The starting design is an antibody Fv, with a heavy chain (HC) and a light chain (LC), modelled against a DUF2314 domain-containing protein from unclassified Caudoviricetes.

Target sequence: MLRQKISFINGEEMNRLHPATFEIPSENFRRNVPDGAYVKVGLKKEGEMSERFWAKVTKSRVVDGNIRYEAEVSNDLVFYNYKFGDKIGFGPENVLGYTEN

Starting design: VH: EVQLVQSGAEVKKPGSSVKVSCKASGYTKPGYDIHWVRQAPGQGLEWIGYITTYAVYTKYAQKFQGRVTLTSDKSTSTAYMELSSLRSEDTAVYYCARDISSTFILYVWGQGTTVTVSS VL: DIQMTQSPSSLSASVGDRVTITCRASEHVDNYLSWYQQKPGKVPKLLIYNVNADPEGVPSRFSGSGSGTDFTLTISSLQPEDVATYYCQHGFYLPPTFGQGTRLEIK

Computed backbone of the complex, before any changes:
Amino acid sequence: MLRQKISFINGEEMNRLHPATFEIPSENFRRNVPDGAYVKVGLKKEGEMSERFWAKVTKSRVVDGNIRYEAEVSNDLVFYNYKFGDKIGFGPENVLGYTEN
Amino acid sequence: EVQLVQSGAEVKKPGSSVKVSCKASGYTKPGYDIHWVRQAPGQGLEWIGYITTYAVYTKYAQKFQGRVTLTSDKSTSTAYMELSSLRSEDTAVYYCARDISSTFILYVWGQGTTVTVSS
Amino acid sequence: DIQMTQSPSSLSASVGDRVTITCRASEHVDNYLSWYQQKPGKVPKLLIYNVNADPEGVPSRFSGSGSGTDFTLTISSLQPEDVATYYCQHGFYLPPTFGQGTRLEIK
Repeated sequence: MLRQKISFINGEEMNRLHPATFEIPSENFRRNVPDGAYVKVGLKKEGEMSERFWAKVTKSRVVDGNIRYEAEVSNDLVFYNYKFGDKIGFGPENVLGYTEN
Repeated sequence: EVQLVQSGAEVKKPGSSVKVSCKASGYTKPGYDIHWVRQAPGQGLEWIGYITTYAVYTKYAQKFQGRVTLTSDKSTSTAYMELSSLRSEDTAVYYCARDISSTFILYVWGQGTTVTVSS
Repeated sequence: DIQMTQSPSSLSASVGDRVTITCRASEHVDNYLSWYQQKPGKVPKLLIYNVNADPEGVPSRFSGSGSGTDFTLTISSLQPEDVATYYCQHGFYLPPTFGQGTRLEIK
């Protein structure tokens, strides 16, 4: 079998495909996630299981006109090789949920 | 190996509250989600809510909103479920369960805590 | 809320039989579908996740299939220790919900 690339779930695409059920945060929130906020993201690999988890955003920046977040993994992942504290990067399209507490 | 150990059985009167504990062992790092699920006698499984222990984020099923409070204590690796204004239909076994990250796959379950509500 | 409906509600089968239990979601749940086994007097145990993936230690006679709204749990050759109630559960979005359960007994 060909090995597929690990990628982040695209929540904007999932919401478009399942607008009544796959809810995501507003575009305004997803583009303006503050440092220290916890967001939900997910990893997937074609033909294999996905894993959704929490990440703490530590920094945001603009790269070639696109917002990018740096974050720390806030779960010990089971299906993918990431541990609590590991650094990851993603965009507003990957933000699946958030905490307001 | 992860284990969840719950507090013992409770007998309560209608109108009172109950607080069930769920202590995690076999891992010490923060970063797990604990779900609460109940099962009335002879009935199926009913999701109550979950808590993210590192962010103190909670989400409840609408049916329990306003009556349930989920909390956690990171220093003791213990999650708590408090259910108030108890009624006879709240008689059930209450389980805590650990999620695989936050995927809603409940891969480790506590032994259950029987809560009986009777006058 | 997405309703999960299992069929049948109960069944009896003989050791060695192929057993099929179905689960239908009232709305699309993609591949976010799990099965739990609860033996009499015991706590639920994760049996299948992501439609068709087995946790470590689950016998190979258990398999899952389906997609979207229609899912099946199959026991290829029923064993005495498989007496249990089986629950499907979606995790597509909040709230996750369980099917009403299917009680499996040996004739």

Numbering is sequential along each chain, and residues without an HC or LC label belong to the target. All structures and outcomes are computed, not measured in experiments.

At the centre, CDR-H3 lies along the target strand running from E51 to W54, with HC S102 pairing backbone to backbone with R52. CDR-H2 rests on Y38 and W54, while CDR-H1 meets the loop residues N75, D76 and F84. On the other side, LC F92 nestles against M14, H18, T21 and F22. Each mutant is compared with the baseline, the best design up to that point.

## HC 31 and LC 30

What happens with G to Q at HC position 31 and D to I at LC position 30?

Result: The mutant is predicted to bind much worse and is discarded. In the baseline, HC G31 hydrogen-bonds to N75 through its backbone, and LC D30 only grazes M14. The mutant cannot be placed reliably on the target, so contacts offer no explanation.

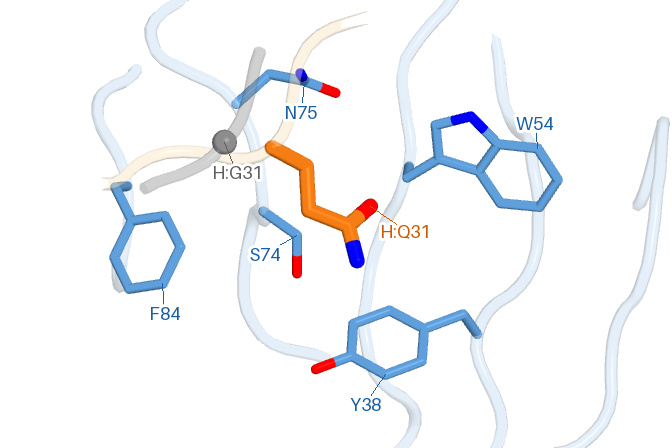
G to Q at HC position 31 near Y38, W54, S74 and N75, with the old side chain gray, the new one orange and target residues blue. The close-ups each come from a single predicted structure, whose polar contacts are dashed; a bond that most other predictions lack is treated as absent in the text.

## HC 29 and 103

How does K to P at HC position 29 fare alongside T to N at HC position 103?

Result: The pair ranks higher and becomes the baseline. HC P29 leans on D76 as the lysine did, and may stiffen CDR-H1. HC N103 keeps the threonine's contact with E51 and backbone hydrogen bond to R52, trading packing on R52 for a bond to its backbone. Amides suit exposed strand edges, though either replacement could be responsible.

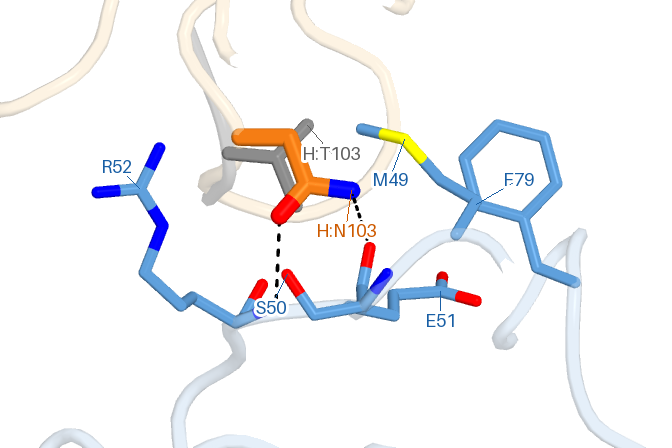
T to N at HC position 103, beside S50, E51 and R52.

## HC 55 and 102

What follows from A to I at HC position 55 and S to A at HC position 102?

Result: Predicted binding improves, and both are kept. HC I55 extends the alanine's contact with Y38 to reach T99. HC A102 packs against K40 where the serine hydrogen-bonded to it, and still pairs with the R52 backbone. HC D33 loses its bond to W54, so added nonpolar contact may outweigh the lost polar links.

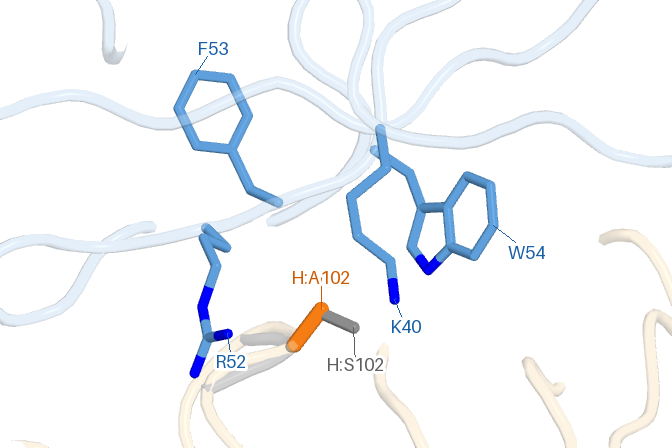
S to A at HC position 102, among K40, R52, F53 and W54.

## LC 93

What does Y to H at LC position 93 do alone?

Result: This replacement is predicted to improve binding and is carried forward. Both rings lie against T21 and E23, but histidine hydrogen-bonds to the backbone of T21, whereas tyrosine bonded to that of E23. HC T52 also gains a bond to W54. The smaller polar ring probably fits this target loop more comfortably.

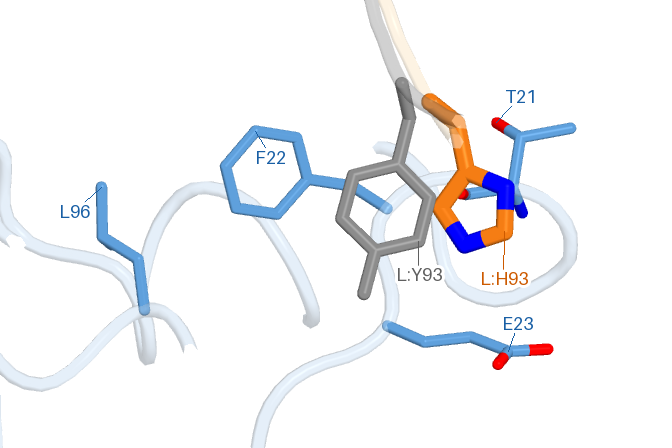
Y to H at LC position 93, next to T21, F22 and E23.

## HC 107 and LC 94

Do Y to D at HC position 107 and L to E at LC position 94 make a difference?

Result: The ranking is about the same, so the baseline stays. HC position 107 makes no lasting target contact with either residue. LC E94 just brushes K40, where the leucine had no steady partner. Meanwhile HC T52 loses its bond to W54, and LC Y49 leaves M49.

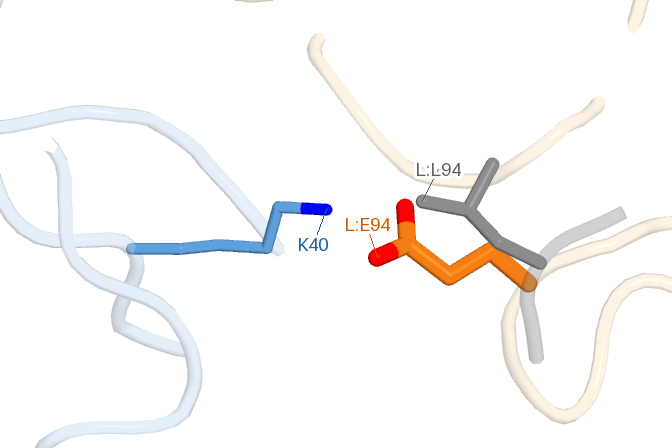
L to E at LC position 94, shown with K40.

## HC 31

What is the effect of G to I at HC position 31 by itself?

Result: It ranks far lower and is dropped. The isoleucine keeps the backbone bond to N75 and adds packing on Y38. However, HC P29 comes away from D76, HC Y54 from F84, and HC N103 loses a bond to the S50 backbone. In these surroundings, the branched side chain seems to unsettle its neighbours.

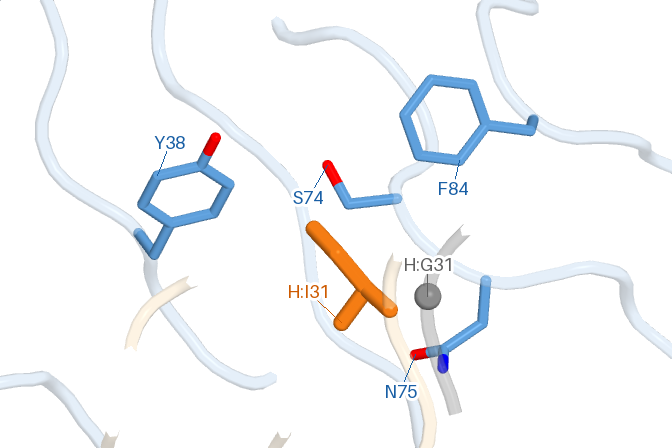
G to I at HC position 31, with Y38, S74, N75 and F84.

## HC 33 and LC 91

What comes of D to E at HC position 33 with G to N at LC position 91?

Result: Predicted binding hardly changes, and neither is adopted. HC D33 only skims W54, while the longer glutamate hydrogen-bonds to N75. That gain may be offset as HC G31 loses its own bond to N75, HC T52 its bond to W54, and HC S101 its contact with F53. LC N91 preserves the glycine's backbone bond to R52.

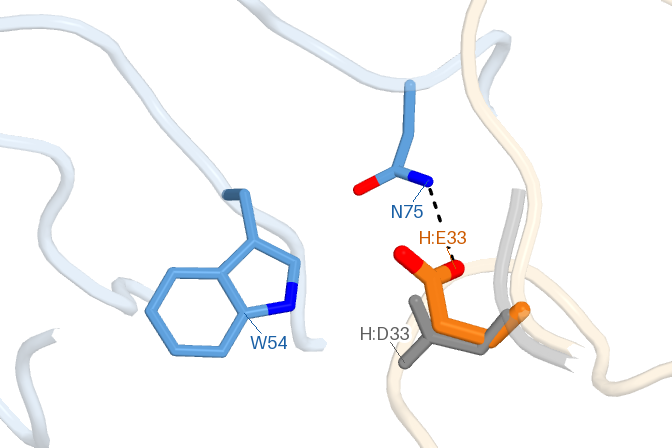
D to E at HC position 33, near W54 and N75.

## HC 30 and LC 93

How do P to R at HC position 30 and H to Y at LC position 93 compare with the baseline?

Result: Together they are predicted to impair binding and are set aside. HC R30 contacts F84, as the proline does. The restored tyrosine bonds to E23 instead of the T21 backbone, and the bonds from HC Y27 to D76 and HC T52 to W54 disappear. This agrees with the earlier preference for histidine, though the arginine may contribute.

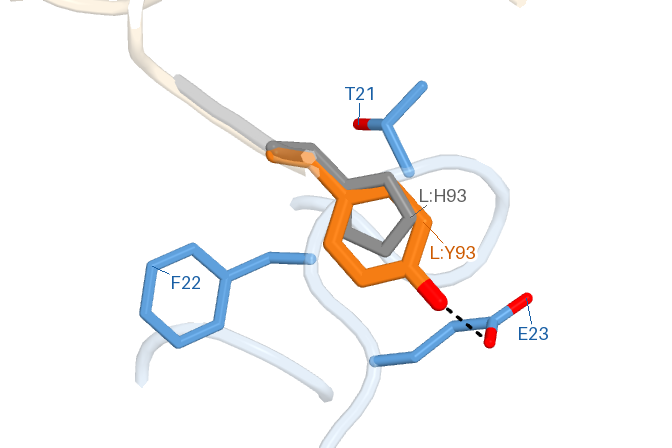
H to Y at LC position 93, against T21, F22 and E23.

## HC 32 and 55

What about Y to D at HC position 32 plus I to V at HC position 55?

Result: The baseline remains, as this mutant ranks much lower. HC D32 hydrogen-bonds to N75, which the tyrosine scarcely reached. The shorter HC V55 holds Y38 but lets go of W54, and the bonds from HC T52 to W54 and HC N103 to S50 vanish. Reduced cover of W54 or removal of a ring that supports CDR-H1 could explain the drop.

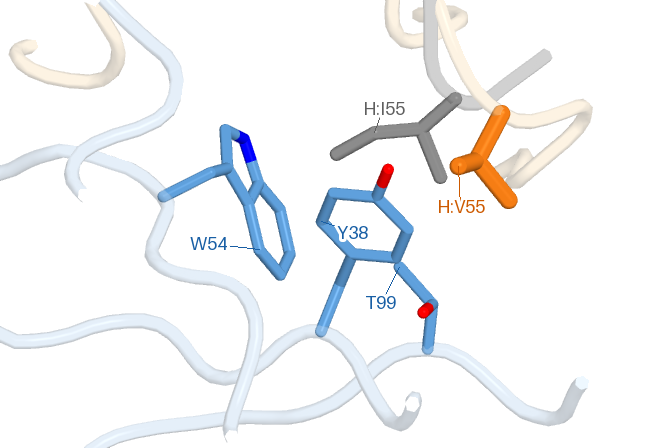
I to V at HC position 55, facing Y38, W54 and T99.

## HC 57 and 104

What changes with Y to V at HC position 57 and F to L at HC position 104?

Result: The mutant ranks about level and is not kept. HC V57 retains W54 and T99, giving up only E100. HC F104 has just a faint contact with K40 and R52, which leucine does not maintain. Neither aromatic ring appears essential.

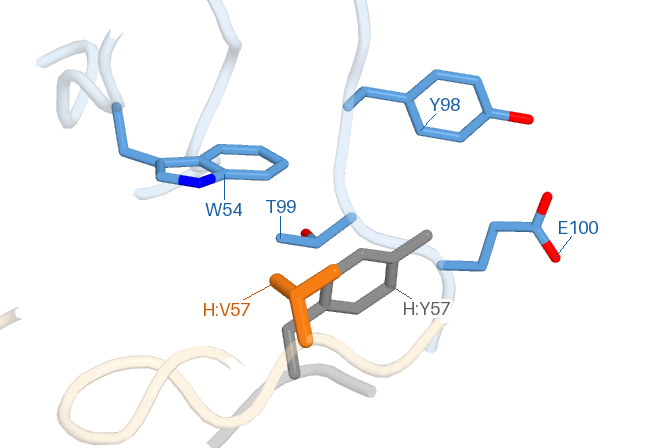
Y to V at HC position 57, near W54, T99 and E100.

## LC 91 and 94

What happens when G to N at LC position 91 joins L to E at LC position 94?

Result: This mutant is predicted to bind better and becomes the baseline. LC N91 keeps the backbone bond to R52, and LC E94 forms a salt bridge with K40 that leucine cannot offer. HC A102 gains F53 and LC H93 bonds to the E23 backbone, though HC N103 releases S50. Each replacement appeared earlier in a neutral pair, so they may cooperate, perhaps with the asparagine positioning CDR-L3 for the charge pairing.

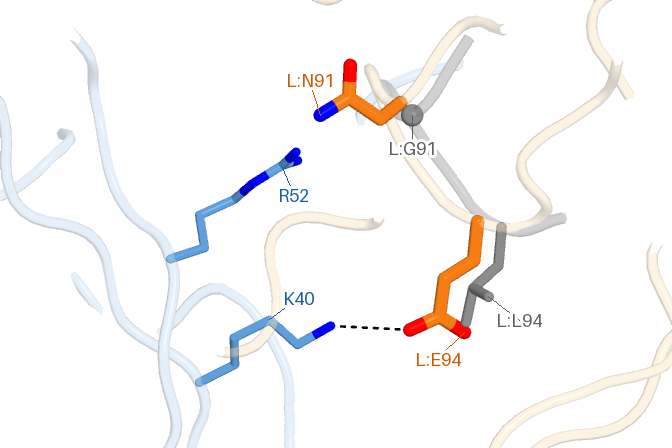
G to N at LC position 91 and L to E at LC position 94, with K40 and R52.

## HC 31 and 52

How does G to I at HC position 31 behave with T to A at HC position 52?

Result: Predicted binding is roughly unchanged, and the baseline stands. HC I31 again adds Y38 and holds N75, while HC P29 and HC Y54 again lose D76 and F84. HC A52 touches W54 without the threonine's hydrogen bond, and HC Y50 gains a bond to K40. The smaller alanine may make room for the isoleucine, but the baseline has also changed since that replacement was tried alone.

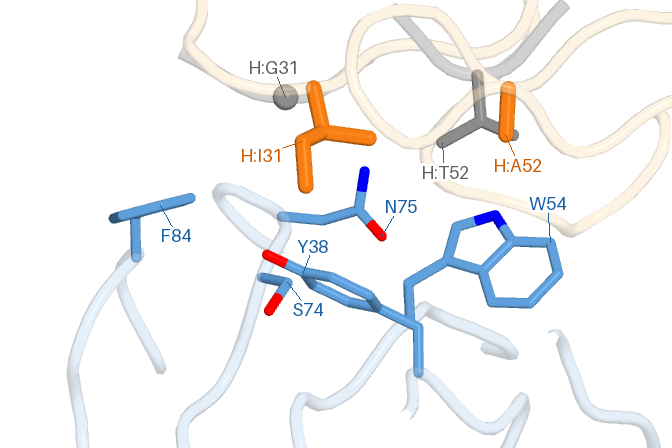
G to I at HC position 31 and T to A at HC position 52, around Y38, W54 and N75.

## HC 30 and 31

What does P to G at HC position 30 do together with G to I at HC position 31?

Result: The pair ranks about equal to the baseline and is not adopted. HC G30 loosens the proline's contact with F84, which HC P29 takes up. HC I31 keeps N75, packs against W54 and S74, and pairs with the S74 backbone. HC Y27 loses D76 and HC Y54 loses F84. A flexible neighbour may let the loop accommodate the isoleucine.

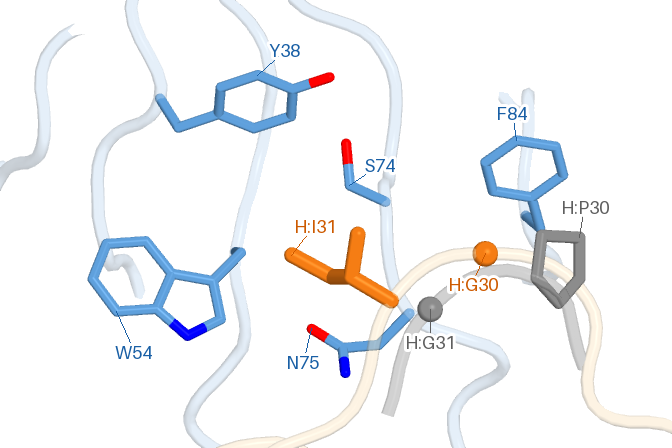
P to G at HC position 30 and G to I at HC position 31, beside W54, S74, N75 and F84.

## HC 33 and 57

What is the outcome of D to E at HC position 33 and Y to H at HC position 57?

Result: No clear change in binding is predicted, so both are left out. HC E33 turns the aspartate's slight contact with W54 into a hydrogen bond, while HC T52 loses its own. HC H57 stays on W54 and T99, bonding to T99 but leaving N101. HC S101 and HC A102 lose F53 and K40 respectively, so gains and losses may cancel.

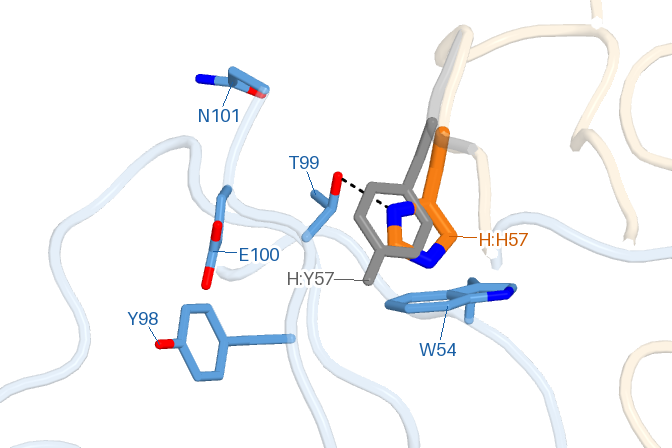
Y to H at HC position 57, with W54, T99 and N101.

## HC 101 and LC 32

How do S to Q at HC position 101 and Y to W at LC position 32 fare?

Result: The mutant is predicted to bind far worse and is discarded. HC Q101 reaches L77 and the D76 backbone but forfeits the serine's hydrogen bond to E51. LC W32 stays on R52 and adds I9 and F22, losing the tyrosine's bond to S50. HC P29, HC T52 and HC A102 also shed contacts. The extra bulk may crowd the centre, though neither replacement is tested alone.

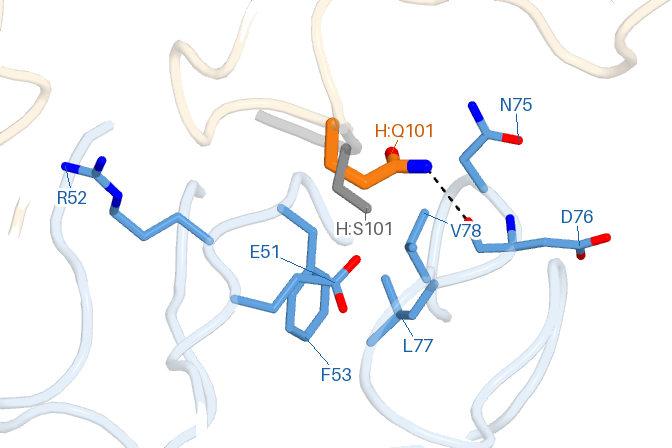
S to Q at HC position 101, among E51, F53, N75, D76 and L77.

## What this target wants

The best design overall is the mutant from the LC 91 and 94 pairing. It carries HC P29, I55, A102 and N103 with LC N91, H93 and E94, and ranks far higher than the start, with a confidently predicted interface.

Final design: VH: EVQLVQSGAEVKKPGSSVKVSCKASGYTPPGYDIHWVRQAPGQGLEWIGYITTYIVYTKYAQKFQGRVTLTSDKSTSTAYMELSSLRSEDTAVYYCARDISANFILYVWGQGTTVTVSS VL: DIQMTQSPSSLSASVGDRVTITCRASEHVDNYLSWYQQKPGKVPKLLIYNVNADPEGVPSRFSGSGSGTDFTLTISSLQPEDVATYYCQHNFHEPPTFGQGTRLEIK

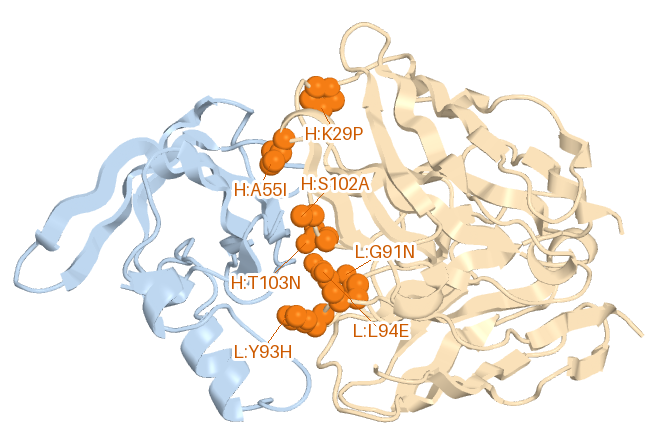
The whole final complex, with the target pale blue, the binder pale orange and side chains that differ from the start as orange spheres.

The predictions favor a compact CDR-H3 along the E51 to W54 strand: serine at HC 101 for E51, a small residue at HC 102 paired with the R52 backbone, and an amide at HC 103. Around it, they favor isoleucine at HC 55 over Y38 and W54, histidine at LC 93 against the T21 to E23 loop, and glutamate at LC 94 for K40, accompanied by asparagine at LC 91. HC I100 and LC F92 supply nonpolar packing, but are never varied. Of these preferences, only the histidine is tested in isolation.

HC 33, 57, 104 and 107 appear tolerant of the replacements tried. The predictions argue against enlarging HC 31 on its own, enlarging HC 101 and LC 32 together, or combining aspartate at HC 32 with valine at HC 55. In the models, a new contact is of little use when it displaces established ones.